A helical minibinder on the surface of GreA

The binder covers a patch of the transcription elongation factor GreA, from the Terrabacteria group, where loops, strands and short helices present exposed prolines, backbone groups and acidic side chains. All structures and binding effects described here are computed, and none is measured.

Target sequence: MASNEKFYVTQEGYNDLERELENLIHVVRQEVIVELQEARAQGDLSENADYDAARDHQAQVEARIRELEALLKKAEIIDESQVRKNAVVHIGSEVTLKDLSDGSVNTYTIVGTIEADPFENKISNESPVAKAIMDHKAGDTVHIDKVPVPYDVVIEDLK

Starting binder, 65 residues: SSLEEEVLAELERQFKIGLKFFLNQVDDLIKSGELIEEKLAIVFETFYLWVRRVIQKEMKKLAEQ

Predicted structure:
Amino acid sequence: MASNEKFYVTQEGYNDLERELENLIHVVRQEVIVELQEARAQGDLSENADYDAARDHQAQVEARIRELEALLKKAEIIDESQVRKNAVVHIGSEVTLKDLSDGSVNTYTIVGTIEADPFENKISNESPVAKAIMDHKAGDTVHIDKVPVPYDVVIEDLK
Amino acid sequence: SSLEEEVLAELERQFKIGLKFFLNQVDDLIKSGELIEEKLAIVFETFYLWVRRVIQKEMKKLAEQ
Repeated sequence: MASNEKFYVTQEGYNDLERELENLIHVVRQEVIVELQEARAQGDLSENADYDAARDHQAQVEARIRELEALLKKAEIIDESQVRKNAVVHIGSEVTLKDLSDGSVNTYTIVGTIEADPFENKISNESPVAKAIMDHKAGDTVHIDKVPVPYDVVIEDLK
Repeated sequence: SSLEEEVLAELERQFKIGLKFFLNQVDDLIKSGELIEEKLAIVFETFYLWVRRVIQKEMKKLAEQ
């Protein structure tokens, strides 16, 4: 039943969980202790209801602390950009396009306009071809417009 | 040959279409007040890639000889 023990998280996600754990241990846990003390001092009927609520709150806090400790212990930090690198076309992608009008194939790297060099097949992310294929995935057929004669391409490879 | 004459005629026709498109794009930038280096660079990139695409298509025809 424990076939996947790894917990994948970004660095930001890890830091958020760690921050929550520290807050629970050093702030919320102490608040619950005070809550229990005050409920105990209140008297008969109010003490029973308030005390039960404080005990339930304590149980929730301690359970969350244990959960966070377990998650952080088995966490593996990943780079979000690496996970999505080849899922869809983005700036930095190397894309192989098949021109459906004649079957020709060209490979481009999508870059910022300053880095663009069409002689090296580095096309601007704001160019018509790059804009048309942006966020598409391998296998998609995409219409290229805002060029002298519009045409269709298939994304054959995405790296 | 007649194939080579056909290629030259097609290159001329496509270049005229591309040039008109390119000049219209520049005119649009002038009219919108956006004739700046960054915008013009994209127009030139588009024109270059289109011309190259046309040339590649015609070169394939000649390679079939």

The binder's second helix makes most of the contacts, running from the target's Thr113 and Glu126, past Pro118, to Asp99 and Asp102. Its first helix meets the target's loop around Pro148. Each round swaps several binder residues in the baseline, the best design so far. Below, residues numbered up to 65 are the binder's, and those from 99 upward are the target's.

The first round makes I17F, E45L, R52V and R53F. Ile17 grazes the target's Pro148 and Val149. Glu45 packs against Pro118, Ile123 and Ser124, hydrogen-bonding to the Ser124 backbone. Arg52 bonds to the Pro118 backbone and Asn121, while Arg53 forms a salt bridge with Asp99, bonds to Ser101 and touches Tyr151. The variant underperforms badly in silico, and no reliable pose emerges. Hydrophobic replacements probably leave the target's polar groups without partners.

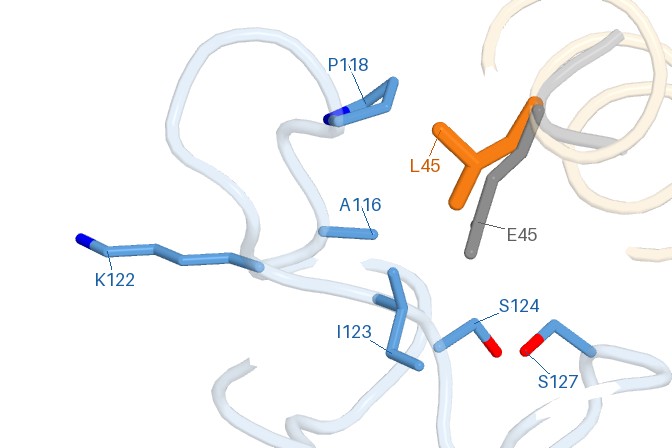
E45L, with the variant laid onto the earlier pose, the old side chain gray, the new one orange, and target residues including Pro118, Ile123 and Ser124 blue. Each close-up shows one of several predicted models, with close polar atoms joined by dashes; a bond that most other predictions lack is treated as absent in the text.

Round two tries E45S, R52G and K60R, revisiting the residues bonded to the target's Ser124 and Pro118, along with Lys60, which bonds to the Asp102 backbone. These swaps are predicted to destabilize the complex severely. Arg60 gains a salt bridge with Asp102, but Ser45 and Gly52 make no lasting contact, presumably for lack of reach. Glycine also tends to weaken helices.

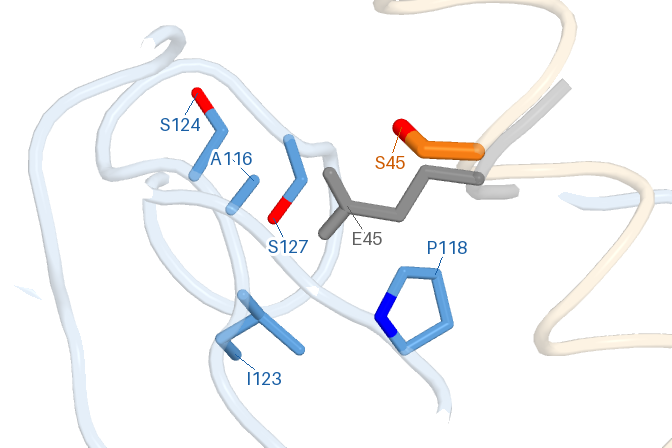
E45S beside the target's Pro118, Ile123 and Ser124.

I17L, I42R and T46V come next. Ile17 lies at the fringe of the interface, Ile42 rests on the target's Glu126, and Thr46 on Pro128. By the model, this design is less likely to bind. All three replacements keep the same partners, and Arg42 forms no salt bridge with Glu126. The contacts do not explain the decline.

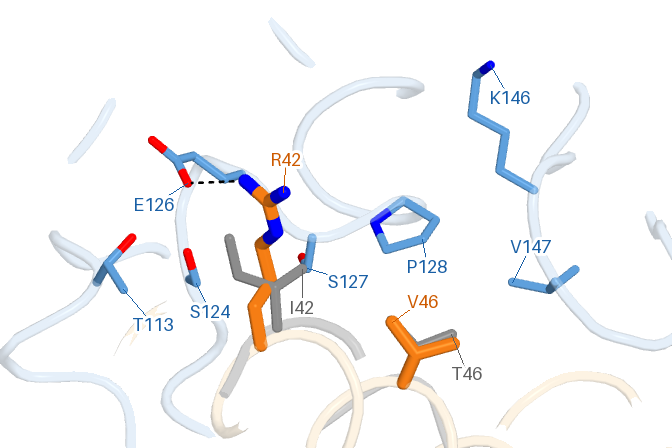
I42R and T46V near the target's Glu126 and Pro128.

Round four combines E45A, L49Q, R52K and K60R. The first three positions all contact the target's Pro118, and Lys60 meets Asp102. The design falls far short of the baseline in silico. Ala45 only brushes Pro118, and Lys52 keeps the Asn121 bond but misses the Pro118 backbone. Gln49 bonds to that backbone instead and Arg60 pairs with Asp102, yet these gains apparently cannot replace what glutamate and arginine supply.

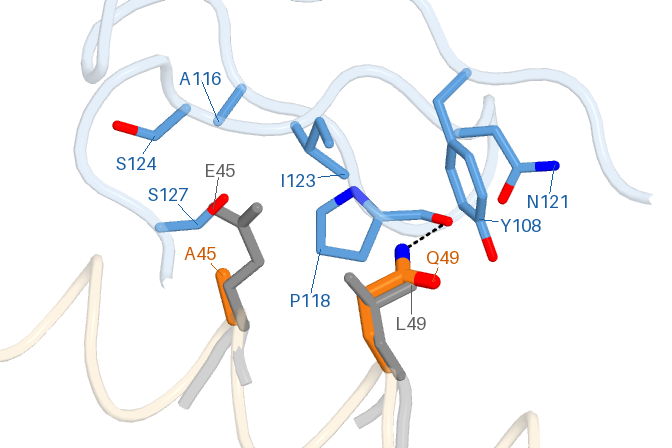
E45A and L49Q around the target's Pro118 and Ile123.

In round five, I17T, E45Q and T46S alter the residues beside the target's Pro148, Ser124 and Pro128, respectively. The predicted effect is to destabilize the complex. Thr17 loses contact, Ser46 still touches Pro128, and Gln45 preserves the Ser124 backbone bond. Glutamine matches glutamate in length and can accept hydrogen bonds, which may limit the damage, though no single swap can be blamed.

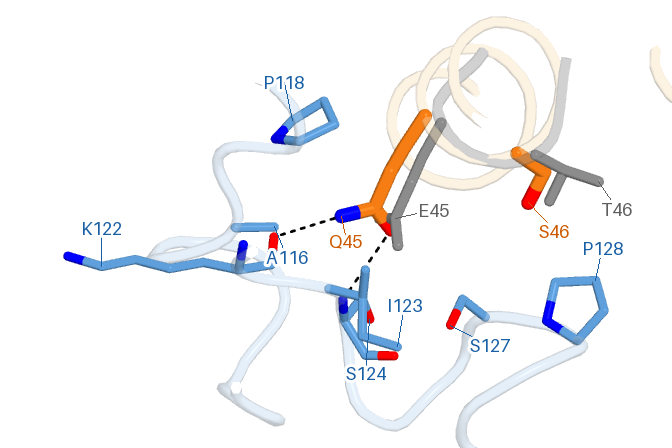
E45Q and T46S with the target's Ile123, Ser124 and Pro128.

Round six introduces L8K, E12K and W50H. Leu8 and Glu12, on the first helix, have no regular contact with the target, while Trp50 lies against Pro148. This variant outperforms the baseline in silico and replaces it, so all three swaps carry forward. His50 still touches Pro148, and Thr46 shifts from Pro128 to Val147. Neither lysine engages the target. The smaller ring may let the helix settle differently, or added positive charge may suit an acidic target, but the round cannot separate these ideas.

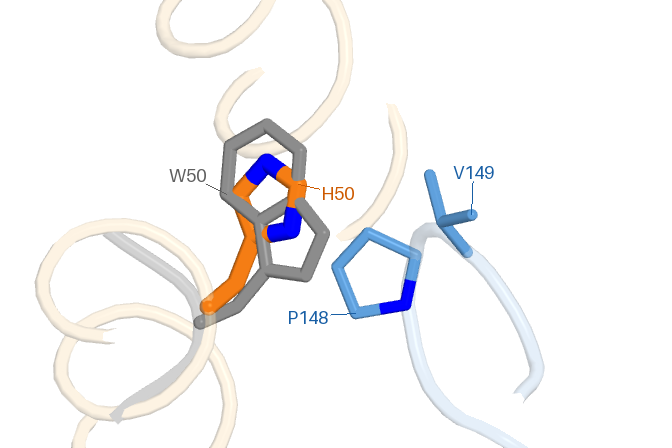
W50H next to the target's Pro148 and Val149.

The seventh round makes F21Y, R52W and K57Y. Phe21 packs against the target's Lys146, Val147 and Pro148, Arg52 bridges Pro118 and Asn121, and Lys57 bonds to Ser101 while touching Asp102. The model finds binding much less likely. Tyr21 keeps its packing and adds backbone bonds to Lys146 and Val147, but Trp52 has no stable contact and Tyr57 loses the Ser101 bond. The missing polar contacts on the second helix seem the likelier cause.

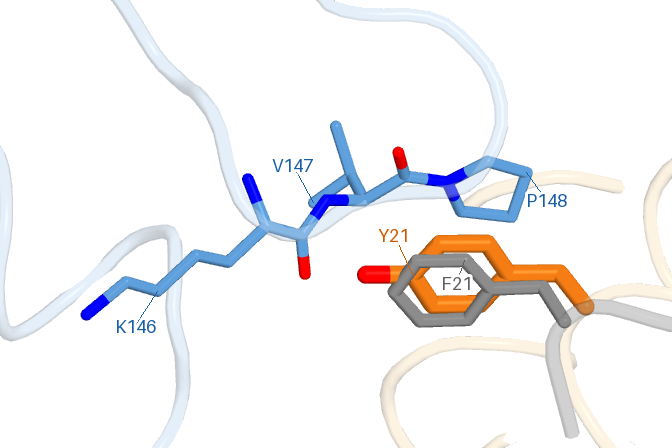
F21Y against the target's Lys146, Val147 and Pro148.

I42P, L49F and R53Q make up round eight. In this baseline Ile42 touches the target's Thr113, Glu126 and Ser127, Leu49 skims Tyr108, Pro118 and Ile123, and Arg53 pairs with Asp99. The result is a large predicted destabilization. Phe49 packs more fully, but Pro42 retains only Glu126, and neutral Gln53 cannot form the salt bridge. Proline, lacking a backbone amide hydrogen, may also distort the helix.

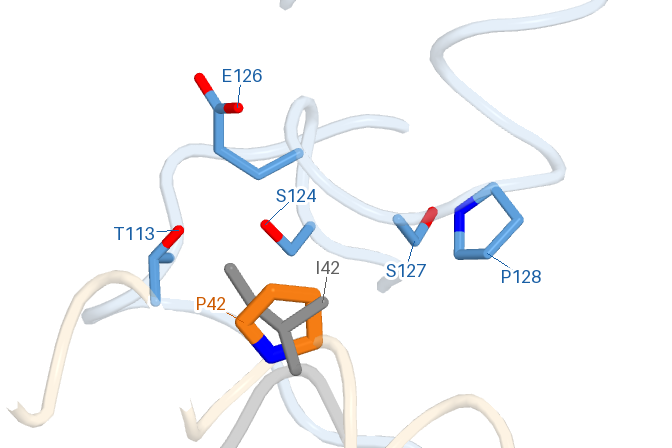
I42P near the target's Thr113, Glu126 and Ser127.

Round nine brings E38H, E45I, Y48W and Q56H. Glu38 touches the target's Thr113 and sits near the like-charged Glu126. Glu45 now bonds to Ser127 as well as Ser124, Tyr48 covers Pro118 and Phe119, and Gln56 bonds to Asn106. In silico, the variant underperforms by a wide margin. Trp48 keeps both partners, but the histidines make only glancing contacts and Ile45 touches Pro118 alone. Losing the bonds to both serines and Asn106 probably outweighs any relief of charge repulsion.

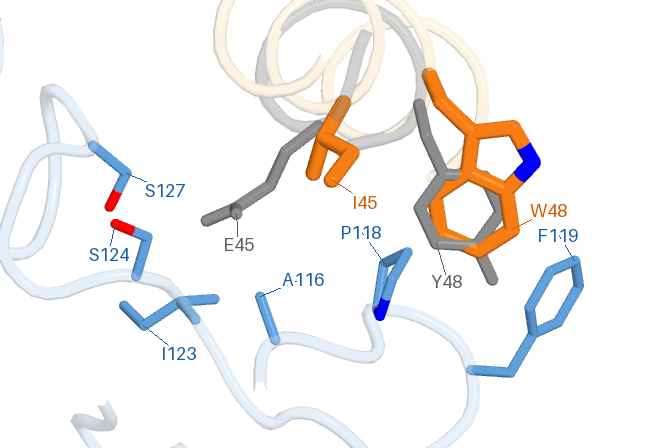
E45I and Y48W beside the target's Pro118, Phe119 and Ser124.

With F21L, I42W and R52Y, round ten changes the residues facing the target's Pro148 loop, Glu126 and Asn121, respectively. Binding becomes far less likely, by the model, which cannot place the binder with confidence. There are thus no new contacts to read, but disturbing three separate parts of the interface may leave too little to fix its position.

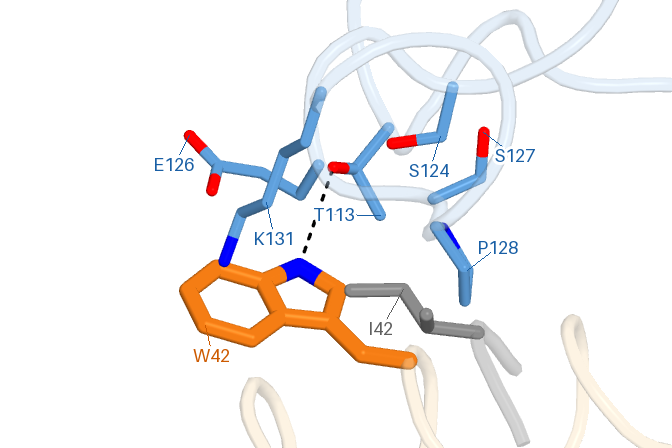
I42W with the target's Thr113, Glu126 and Ser127.

Round eleven applies I17F, F21H, E45T and R52T. The first two sit against the target's Pro148 loop, and the others bond to the backbone at Ser124 and Pro118. The combination is predicted to destabilize the complex greatly, and its pose is uncertain. Threonine is polar but short, so it probably cannot span the distances that Glu45 and Arg52 do.

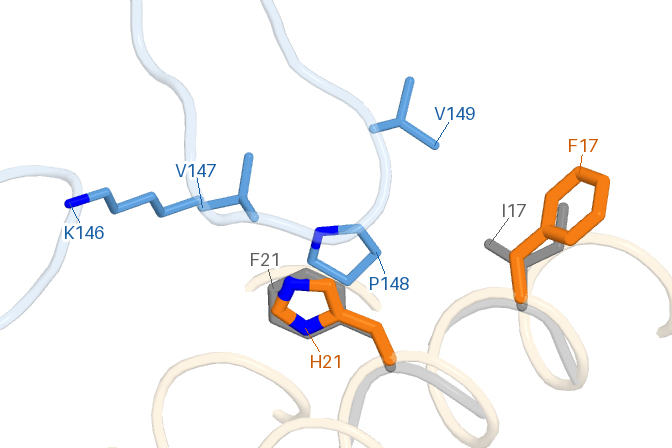
F21H and I17F by the target's loop from Lys146 to Val149.

Round twelve consists of L11M, K20E, I36T and V43S. Leu11 and Lys20 belong to the first helix, Ile36 to the connecting loop and Val43 to the second helix, and none holds a contact with the target. The model rates this design more likely to bind, and it becomes the baseline with all four swaps. The new residues also stay off the target, although Glu38 is no longer close to Glu126. Eased repulsion or a subtle change in the binder's fold could contribute, but the contacts give no firm explanation.

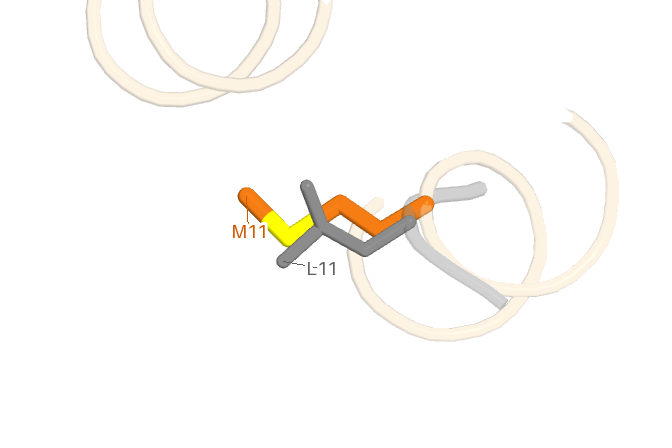
L11M, with no target residue near enough to be drawn.

Next are Y48A, H50Y and K57M. Tyr48 covers the target's Pro118 and Phe119, His50 touches Pro148, and Lys57 bonds to Ser101. The variant underperforms in silico. Tyr50 extends its contact to Val149, but Ala48 loses Phe119, and Met57 has no amine to offer Ser101. Glu45 also gives up its Ser127 bond. Together these losses plausibly exceed the added packing.

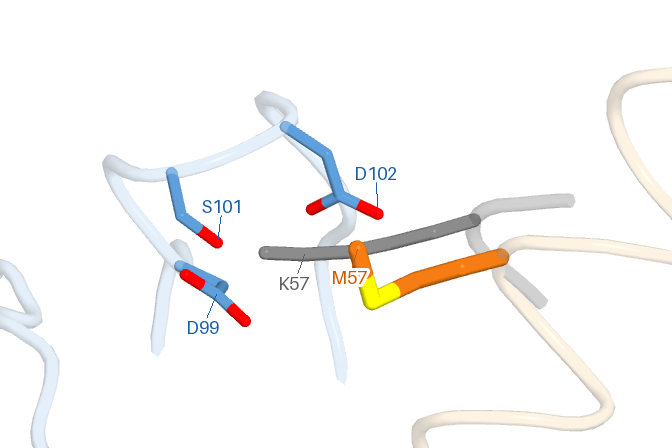
K57M near the target's Asp99, Ser101 and Asp102.

Round fourteen tests I17L, G18W and Y48M. Ile17 and Gly18 just reach the target's Pro148, while Tyr48 lies on Pro118 and Phe119. Strong destabilization is predicted. Leu17 remains marginal, Trp18 packs against Val147 and Pro148, and Met48 makes no persistent contact. Since even alanine at 48 accompanies a smaller decline, the bulky tryptophan may be displacing the binder, a reading consistent with Glu45 losing Pro118 and Ser127.

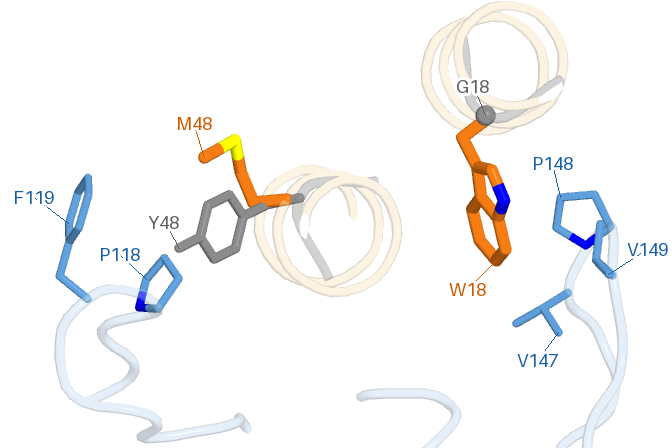
Y48M and G18W with the target's Pro118, Phe119, Val147 and Pro148.

I17L returns in round fifteen with E38R and R53Y. Ile17 borders the target's Pro148, Glu38 touches Thr113, and Arg53 pairs with Asp99 while resting on Tyr151. This design performs far below the baseline in silico. Leu17 packs against Pro148 and Arg38 gains a salt bridge with Glu126, but Tyr53 bonds to Asp102 in place of Asp99. The binder's bonds to Ser127 and Asn106 also disappear, suggesting that the new ion pair does not make up for a disturbed network.

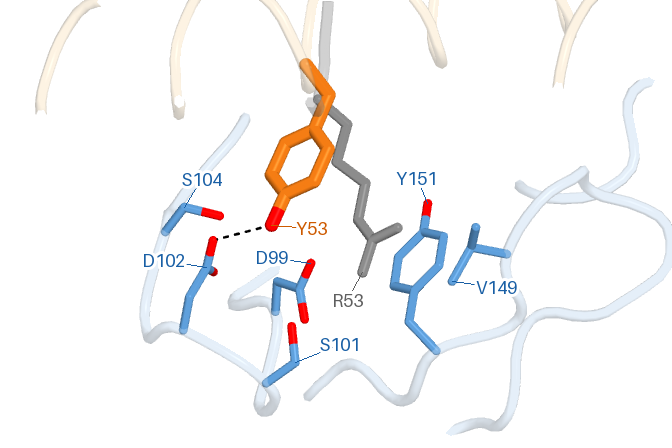
R53Y among the target's Asp99, Asp102 and Tyr151.

Round sixteen joins I42V, R52W and R53Q. Ile42 spans the target's Thr113, Glu126 and Ser127, and the two arginines hold Pro118, Asn121 and Asp99. By the model, the variant is much less likely to bind. The shorter Val42 reaches only Glu126, Trp52 again finds no partner, and Gln53 bonds to Tyr108 instead. Removing both arginines probably strips the helix of its central polar attachments.

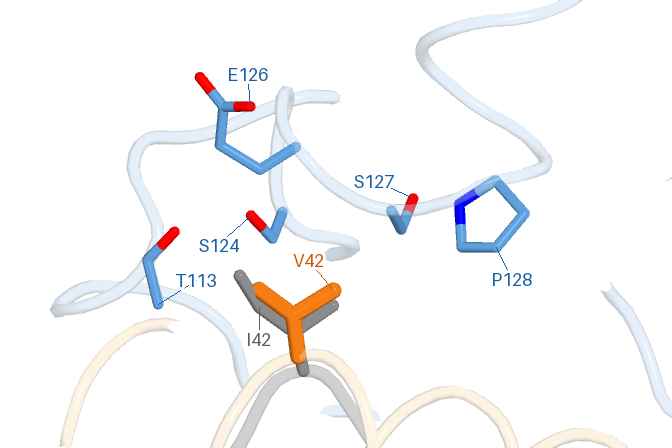
I42V facing the target's Thr113, Glu126 and Ser127.

In round seventeen, E45Q, R53W and Q56N replace the residues bonded to the target's Ser124 and Ser127, Asp99, and Asn106, respectively. They are expected to destabilize the complex. This time Gln45 only packs against Pro118, so glutamine is an unreliable stand-in. Trp53 bonds to Asp102, while Asn56, one carbon shorter than glutamine, loses contact. Lys57 and Lys60 also let go, suggesting that this end of the helix loosens.

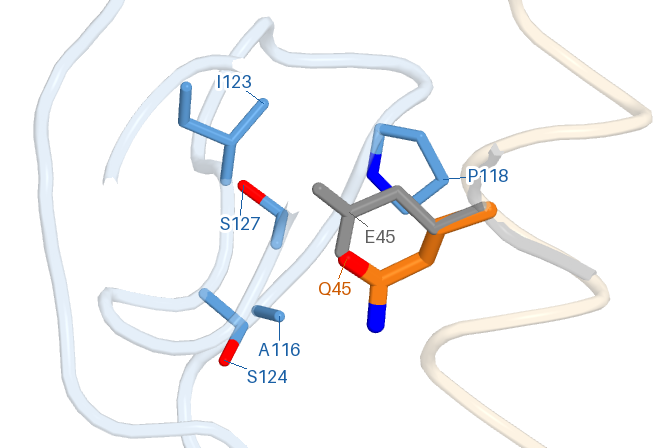
E45Q beside the target's Pro118, Ser124 and Ser127.

Round eighteen makes R53I, Q56T and K60R, at positions that engage the target's Asp99, Asn106 and Asp102 backbone. The design underperforms the baseline in silico. Ile53 merely grazes Tyr151 and Thr56 contacts nothing consistently, while Arg60 again pairs with Asp102. The short, branched replacements likely give up more than that salt bridge returns.

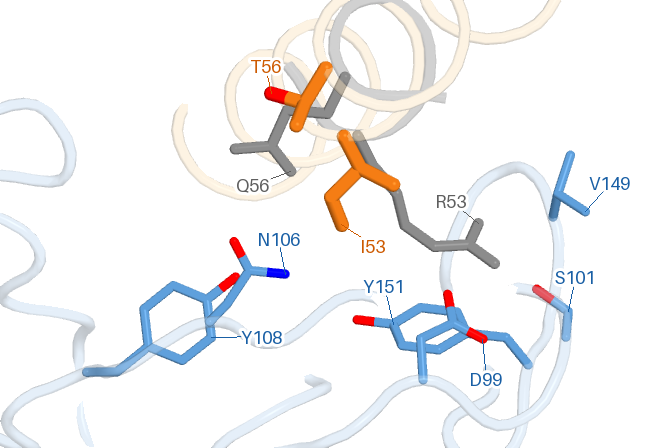
R53I and Q56T near the target's Asp99, Asn106 and Tyr151.

The best design is the baseline from round twelve, carrying L8K, L11M, E12K, K20E, I36T, V43S and W50H. It far outperforms the start in silico and has a confidently predicted interface, although only one of its swaps touches the target.

Final binder: SSLEEEVKAEMKRQFKIGLEFFLNQVDDLIKSGELTEEKLAISFETFYLHVRRVIQKEMKKLAEQ

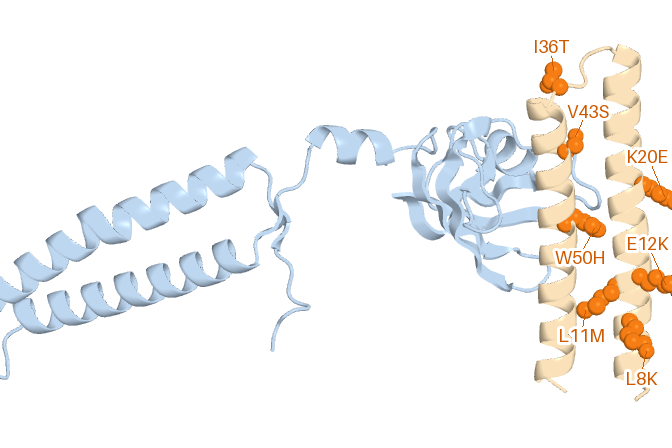
The final complex, with the target pale blue, the binder pale orange and the side chains that differ from the start as orange spheres.

The predictions favor a binder that meets this surface with long polar side chains. Glu45 accepts hydrogen bonds at the target's Ser124 and Ser127, Arg52 donates them to the Pro118 backbone and Asn121, and Arg53 counters the charge of Asp99. Gln56, Lys57 and Lys60 extend the network to Asn106, Ser101 and Asp102. Around these, the predictions favor keeping Ile42 against Thr113, Glu126 and Ser127, Tyr48 over Pro118 and Phe119, and Phe21 on the Pro148 loop, where histidine suffices at position 50.

They disfavor short or hydrophobic replacements at 45, 52 and 53, and every variant lacking Arg52 is predicted to bind far more weakly. Proline at 42 and bulk at 18 also look risky, and new salt bridges at the edges do not rescue designs that lose central contacts. Because the swaps always come in groups, these preferences are inferences from recurring patterns. Both predicted gains leave the polar interface residues in place and mostly change positions away from the target.